Engineer: The target is a YjgF-like protein, with this sequence: MVQSNTIISTTEAPSAIGPYSQAIKTGHGLIFISGCIPLDPITMKVVGSNGDVAAQTAQCLANLKSVLAASGATVESVVKTTVFIKDMESFGTINEVYAKTFTDHKPARSCVEVSRLPKDVLVEIEAIATVV

The starting binder is a nanobody, numbered sequentially along the chain: QVQLQESGGGLVQAGGSLRLSCAVSGSISRIVGLGWYRQAPGKQREFVASIREEGAAKYRDSVKGRFTISRDNAKNTVYLQMNSLKPEDTAVYYCNAILIFDLSPDDEDGYWGQGTQVTVSS

In silico complex, binder last:
Amino acid sequence: MVQSNTIISTTEAPSAIGPYSQAIKTGHGLIFISGCIPLDPITMKVVGSNGDVAAQTAQCLANLKSVLAASGATVESVVKTTVFIKDMESFGTINEVYAKTFTDHKPARSCVEVSRLPKDVLVEIEAIATVV
Amino acid sequence: QVQLQESGGGLVQAGGSLRLSCAVSGSISRIVGLGWYRQAPGKQREFVASIREEGAAKYRDSVKGRFTISRDNAKNTVYLQMNSLKPEDTAVYYCNAILIFDLSPDDEDGYWGQGTQVTVSS
Repeated sequence: MVQSNTIISTTEAPSAIGPYSQAIKTGHGLIFISGCIPLDPITMKVVGSNGDVAAQTAQCLANLKSVLAASGATVESVVKTTVFIKDMESFGTINEVYAKTFTDHKPARSCVEVSRLPKDVLVEIEAIATVV
Repeated sequence: QVQLQESGGGLVQAGGSLRLSCAVSGSISRIVGLGWYRQAPGKQREFVASIREEGAAKYRDSVKGRFTISRDNAKNTVYLQMNSLKPEDTAVYYCNAILIFDLSPDDEDGYWGQGTQVTVSS
């Protein structure tokens, strides 16, 4: 064995649809969570494909919570998020939904506008968590 | 290069049963999403049921308990057992498949069949 890391996999979040894991948990308790896009974990279709950025943000956070749970972690375990958005004009709406998940606990955060996201989604959220 | 073939549609009396099948063929990578949608005249296409490779299933509320989705991974085939059919179940039923490399920004959500007509008479 060349690694002591744990590959995280759950059916409660979208299957990996490329050469990545849903998350990797290190032997030291750091958890690196792949960017969650707003796929329904069963249908594997984009939620809010009509441009509903609030619905998309909610689904990203639901998928993130499922991967956290499978990692033995919670929302409170998250120390960093990176929020990739298609359109900075949506930042206020994305923040409103994000704040329902990160209410009292607020991780470090970057938010950036990008040219394009997979499946032409409007938001993608990646996270780093720790369990001690 | 991927083709979906639906079968099993037809005319049935209310309260009856039908079993739909959809076979996926061609240059198939791993199928990560597989399911059924329907479209009645004058309405938008709507979700009916979906099943993951591992067997977890999701249903539209109006069909839950009456319809059962299952899949045969060896044959790349999905089935929809439709029991206690109602006139409001009348629609064209479409099969949909999402393959592992389907990260395209394309508006098409995977692959679609041509549809099979289900008609439920009162």

Analyst: All the structures and changes in binding here are computed predictions, not measurements.

Engineer: Round 1 puts S50Y and R52Y into the binder's CDR2. S50 rests against target T43. R52 hydrogen-bonds to target S15 and the backbone of T11, A13 and P41, and lies against T11 and I42. How would this variant fare against the starting design?

Analyst: It would likely bind far worse, so the starting design remains the current lead. No reliable bound structure emerges. Tyrosine probably cannot reproduce the arginine's hydrogen bonds, and the rings may crowd each other, but this round cannot separate their effects.

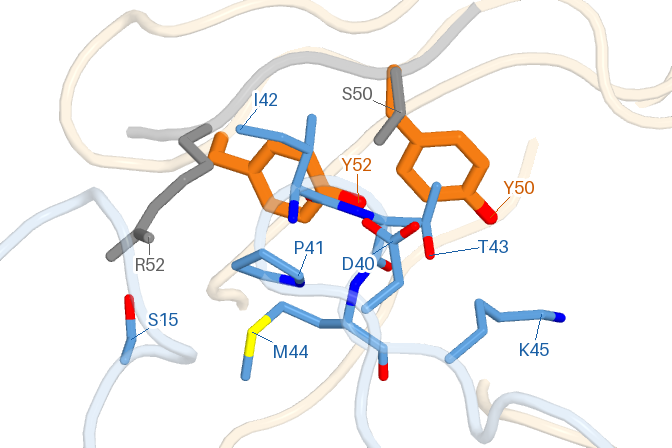
Binder mutations S50Y and R52Y are overlaid on the earlier pose, with old side chains in gray, new ones in orange, and target residues including S15, P41 and T43 in blue. Each close-up shows one of several predicted models, with close polar atoms joined by dashes; the text goes by what most predictions agree on, which may be fewer bonds.

Engineer: Round 2 is K58Y in CDR2. The lysine forms a salt bridge with target D40 and touches I42. Stronger binder, weaker binder, or no change?

Analyst: A weaker binder, by prediction. The tyrosine's contacts are unknown because the complex is uncertain. Removing the charge that pairs with target D40 is a plausible cost.

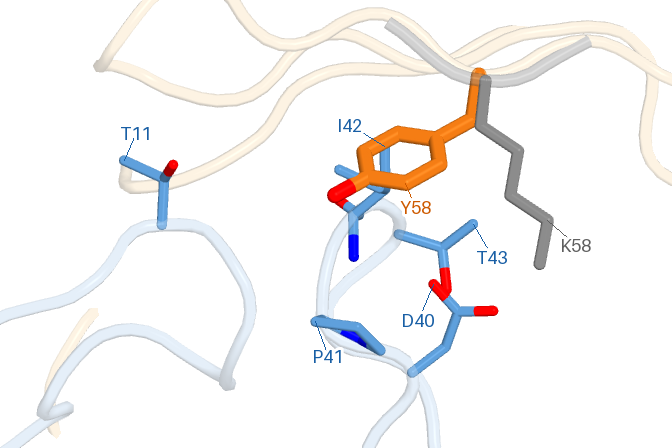
K58Y is overlaid on the earlier pose near target T11, D40 and I42.

Engineer: Round 3 tries R52Y alone, replacing the arginine that bonds to the target backbone at T11, A13 and P41. What does that do to the strength of the complex?

Analyst: It is predicted to weaken it, again with no dependable placement. Arginine's flat, charged tip can donate hydrogen bonds in several directions, which a tyrosine hydroxyl cannot. The larger drop in round 1 suggests that S50Y adds a penalty there.

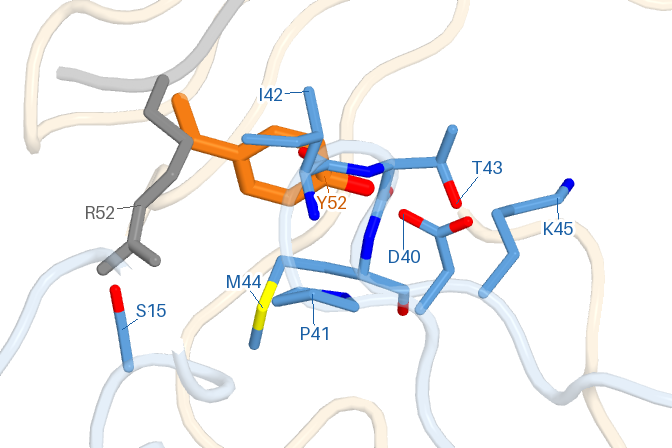
R52Y is superimposed on the earlier pose beside target S15, P41 and I42.

Engineer: Round 4 combines V32T in CDR1 with S50V. V32 sits against target S15 and M44, and S50 against T43. What happens to affinity?

Analyst: Predicted affinity falls, and the new contacts cannot be trusted. Threonine brings a hydroxyl toward the target's greasy methionine, while valine replaces a small polar residue with a branched one. Either could be responsible.

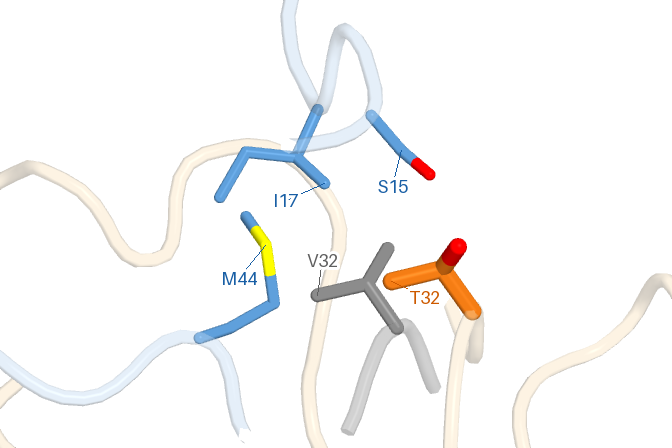
V32T is shown with target S15, I17 and M44.

Engineer: Round 5 is L103P in CDR3, where the leucine leans on target I17. How would it compare with the current lead?

Analyst: Likely worse. There is no convincing bound structure, but proline could both shorten the hydrophobic reach toward target I17 and constrain the binder loop unfavorably.

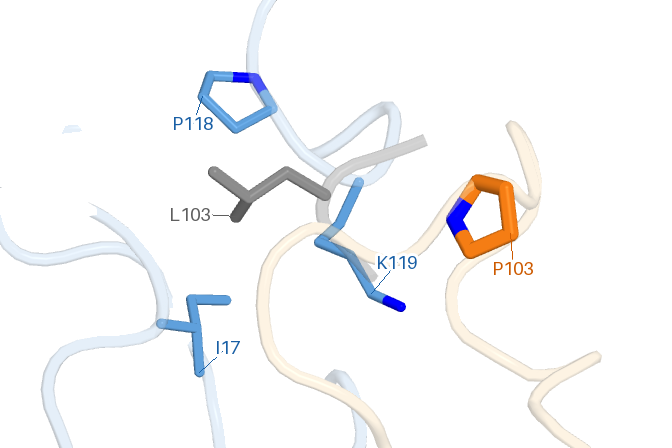
L103P is laid over the earlier pose near target I17, P118 and K119.

Engineer: Round 6 pairs G33L in CDR1 with P105F in CDR3. G33 only grazes target T43 and M44, and P105 contacts D120. Is this binder stronger, weaker or unchanged?

Analyst: Much stronger in the prediction, and it becomes the current lead, with both mutations carried forward. L33 nestles against target T43 and M44, while F105 spreads over R116, P118 and D120. Both plausibly bury more surface, so neither gets sole credit.

Other contacts shift too. Binder F47 now meets target I42, binder A56 meets target T11, and binder K58 forms a salt bridge with target E12. Binder V32, S50 and R52 lose their packing against target M44, T43 and I42, respectively.

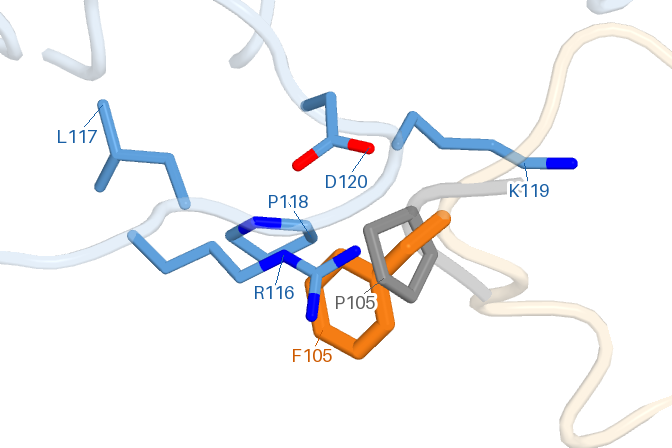
P105F is shown beside the target loop from R116 to D120.

Engineer: Round 7 brings L33F and, in CDR3, S104R. L33 contacts target T43 and M44, while S104 just brushes K119. How does the strength of the complex respond?

Analyst: The modelled complex weakens. F33 keeps the same partners, R104 finds no consistent one, and binder E54 and I98 gain contact with target T11 and M44, respectively. These contacts do not explain the decline.

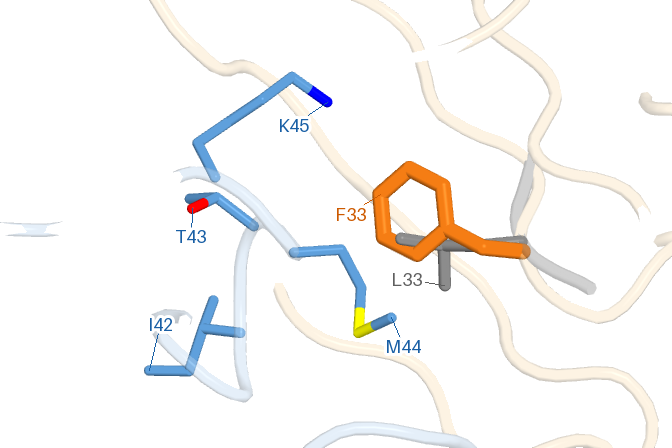
L33F is shown with target I42, T43, M44 and K45.

Engineer: Round 8 makes N96G and D109E in CDR3. N96 hydrogen-bonds to target K45, and D109 lies against that lysine and bonds to it through the backbone. Where does affinity go?

Analyst: It is expected to fall sharply, and the binder's position becomes unclear. Glycine removes a polar side chain and glutamate lengthens another, so either may disturb the fit around target K45.

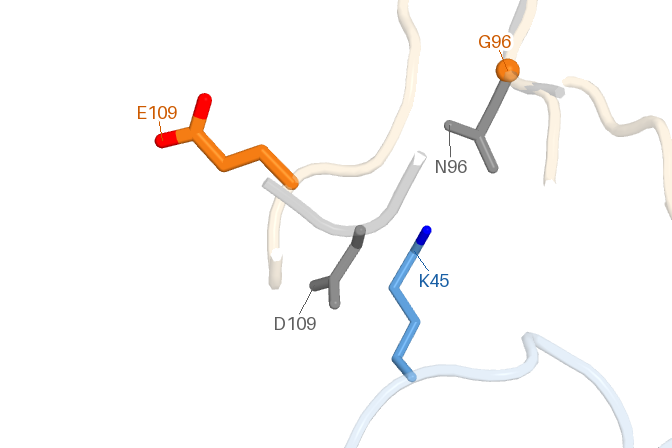
N96G and D109E are overlaid on the earlier pose around target K45.

Engineer: Round 9 is R52N with S104T. In the current lead, R52 bonds to target S15 and the backbone of T10, T11, A13 and P41, while S104 scarcely reaches K119. How would this pair fare?

Analyst: Likely far worse, with no trustworthy complex to inspect. Asparagine is probably too short to span the arginine's partners, although S104T may contribute.

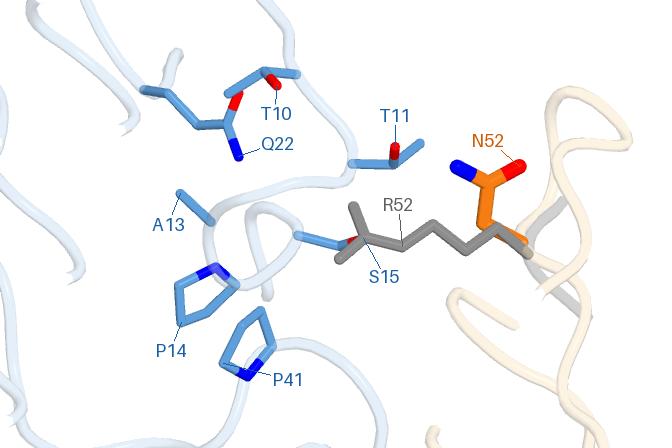
R52N is shown among target T10, T11, A13, S15 and P41.

Engineer: Round 10 changes only that backbone-binding arginine, with R52Q. Which bin does it fall into: stronger, weaker or no change?

Analyst: Weaker, by a large predicted margin. Q52 still touches target T11 and hydrogen-bonds to S15, but the bonds to the target backbone disappear. As a lone mutation, it is good evidence that those bonds matter and that polarity alone is insufficient.

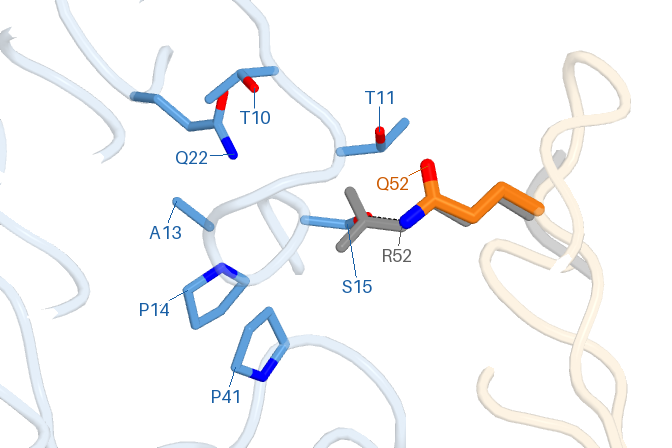
R52Q is shown with target T10, T11, A13, S15 and P41.

Engineer: Round 11 combines R52N with the reversion F105P. R52 holds the same target backbone, and F105 covers target R116, P118 and D120. What does this do to the complex?

Analyst: It greatly weakens the predicted binding. N52 hardly reaches target T11, and binder A56 loses its contact there. P105 keeps target R116 and D120 but gives up P118. The other results at position 52 make the missing arginine the main suspect, though the reversion is not isolated.

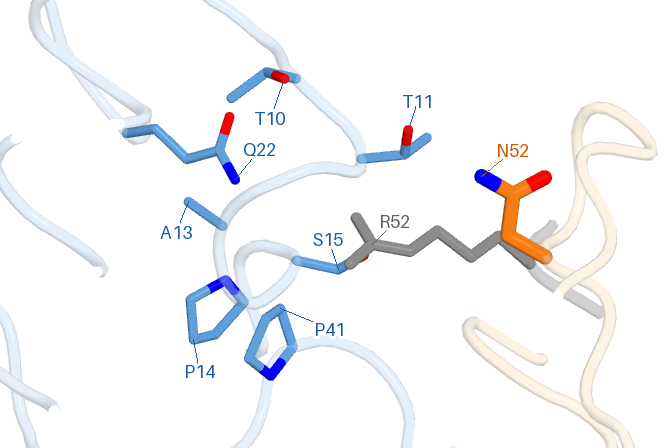
R52N appears beside target T11, A13, S15 and P41.

Engineer: Round 12 tries R52H and N96E, replacing that arginine and the asparagine bonded to target K45. What happens to affinity?

Analyst: Computed affinity falls. H52 keeps contact with target T11 and a hydrogen bond to S15, but none to the backbone. E96 gains a salt bridge with target K45, while binder D109 loses its backbone bond to that lysine and binder L33 leaves target T43. The new charge pair apparently does not offset the losses.

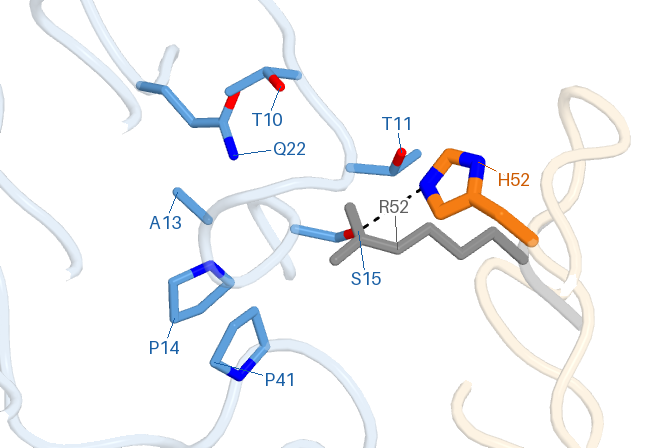
R52H is shown near target T10, T11, A13, S15 and P41.

Engineer: Round 13 makes I100V and F105E in CDR3. I100 rests on target I17, and F105 on R116, P118 and D120. How would this stand against the current lead?

Analyst: Likely on par, so neither mutation is kept. V100 only skims target A16, I17 and G18, and E105 has no lasting contact. The contacts do not explain why this costs so little. It hints that F105 is dispensable and G33L matters more in round 6, but paired mutations cannot establish that.

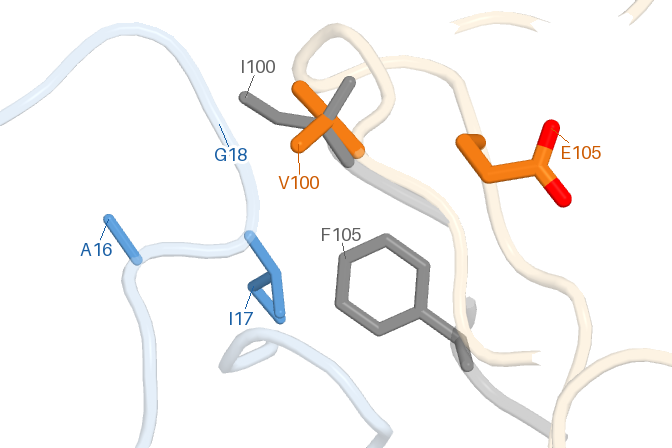
I100V and F105E are shown with the old binder overlaid on the new pose, alongside target A16, I17 and G18.

Engineer: Round 14 is I98F with F101L, both in CDR3. I98 lightly touches target I17, M44 and K45. F101 shares a backbone-to-backbone hydrogen bond with target I17 and lies over G18 and P19. Stronger, weaker or the same?

Analyst: Far weaker, according to the prediction, and without a credible bound arrangement. A ring at 98 may not fit, or leucine at 101 may cover the target's glycine and proline less well than a flat ring does.

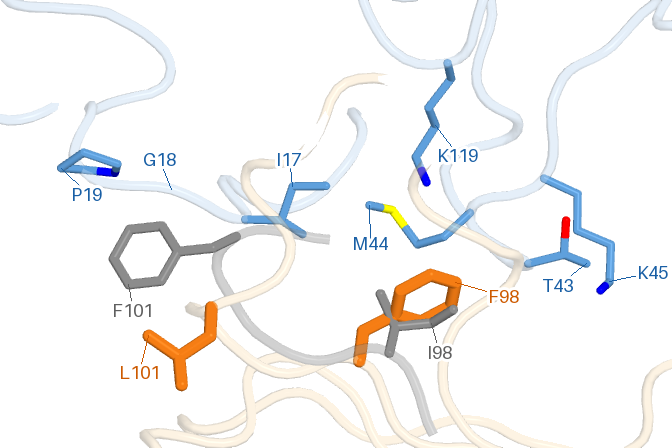
I98F and F101L are shown with target I17, G18, P19, M44 and K45.

Engineer: Round 15 pairs S50L with F101Y. S50 now hydrogen-bonds to the backbone of target I42, and F101 lies along I17 to P19. What is the effect on the strength of the complex?

Analyst: A large weakening is predicted, and the contacts are unresolved. Leucine lacks serine's hydroxyl and needs more room, while tyrosine adds a hydroxyl that may have no partner. Either or both could be at fault.

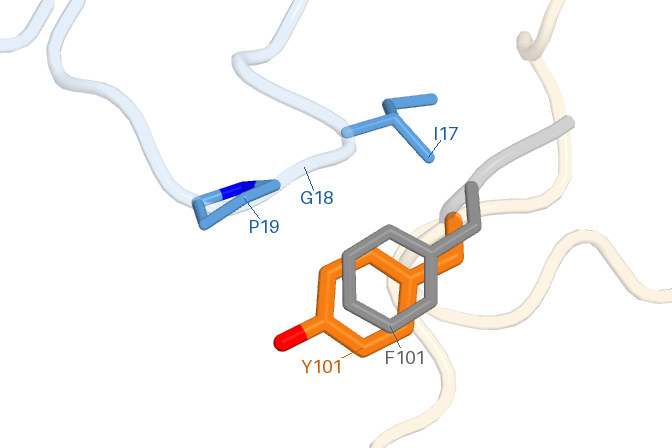
F101Y is shown beside target I17, G18 and P19.

Engineer: Round 16 is V32Y alone. In the current lead, this CDR1 valine makes only glancing contact with target S15, A16 and I17. How does affinity respond?

Analyst: Expected affinity drops steeply, and no dependable structure shows why. Tyrosine may be too large for the space or may distort the binder's own loops. Light contact with the target does not guarantee room to grow.

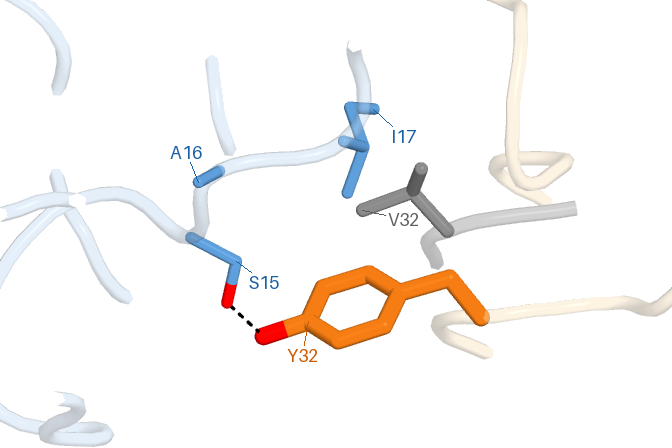
V32Y is shown with target S15, A16 and I17.

Engineer: Round 17 applies K58Y to the current lead, where the lysine pairs with target E12 and touches I42. How would the binder fare?

Analyst: Likely better, and this becomes the current lead. Y58 keeps the contact with target I42 and hydrogen-bonds to the backbone of T11, while binder I98 gains contact with target M44. The same mutation is unfavorable in round 2, before G33L and P105F, when the lysine pairs with target D40. The shifted interface plausibly puts the target backbone within the tyrosine's reach.

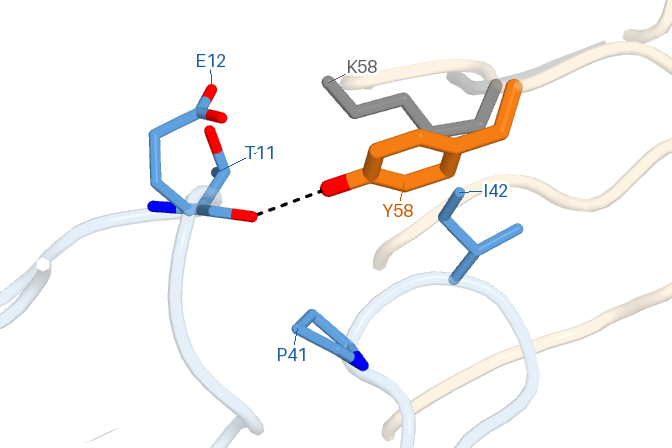
K58Y is shown with target T11, E12, P41 and I42.

Engineer: Round 18 combines L33V with E108Y in CDR3. L33 sits against target T43 and M44, and E108 is at the fringe of K45 and K119. Stronger binder, weaker binder, or no change?

Analyst: A much weaker binder is predicted, so the current lead stands. V33 keeps target M44 but loses T43, and Y108 only brushes K119. Binder D109 gains a salt bridge with target K45. Valine may be too short to fill leucine's place, though losing an acid near the target's lysines could also hurt.

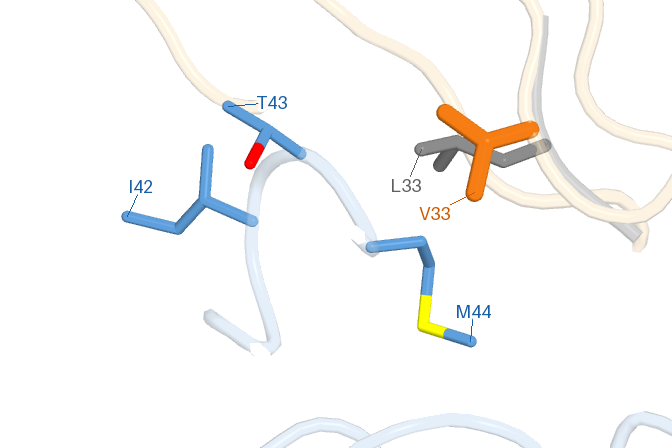
L33V is shown beside target I42, T43 and M44.

Engineer: Which design comes out best overall?

Analyst: The one from round 17, carrying G33L, K58Y and P105F. It is predicted to bind far better than the start, with moderate confidence in its modelled interface. Its sequence is: QVQLQESGGGLVQAGGSLRLSCAVSGSISRIVLLGWYRQAPGKQREFVASIREEGAAYYRDSVKGRFTISRDNAKNTVYLQMNSLKPEDTAVYYCNAILIFDLSFDDEDGYWGQGTQVTVSS

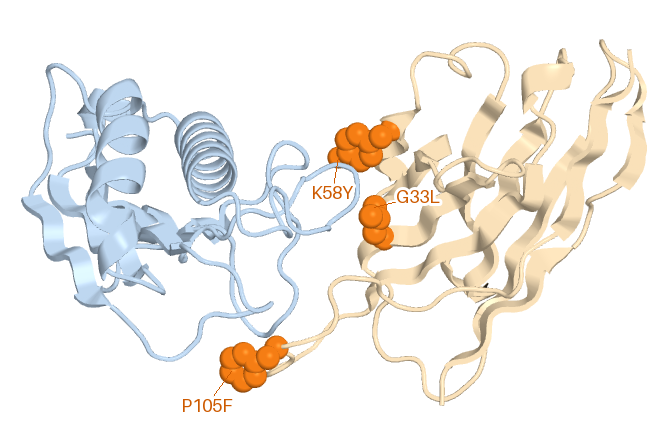
The whole final complex has the target in pale blue and the binder in pale orange, with the side chains from G33L, K58Y and P105F as orange spheres.

Engineer: What does this target want from a binder?

Analyst: The site is made of loops, and the predictions favor hydrogen bonds to their backbone together with closely fitted hydrophobic side chains. The clearest preference is arginine at binder position 52, reaching the target backbone at T11, A13 and P41. Leucine at 33 appears to suit target T43 and M44. With L33 and F105 present, tyrosine at 58 is favored, spanning target T11 and I42.

Paired mutations give more tentative support for a small serine at binder position 50 beside target I42, phenylalanine at 101 along target I17, and N96 and D109 around target K45. The binder's framework Y37 and W112 also flank that lysine, though they are untested. Positions 100 and 105 look more tolerant.

In the binder, the predictions argue against replacing R52, putting tyrosine at 32 or placing proline at 103. With less certainty, they also discourage extra bulk at 50 or 98 and swapping L33 for valine or phenylalanine.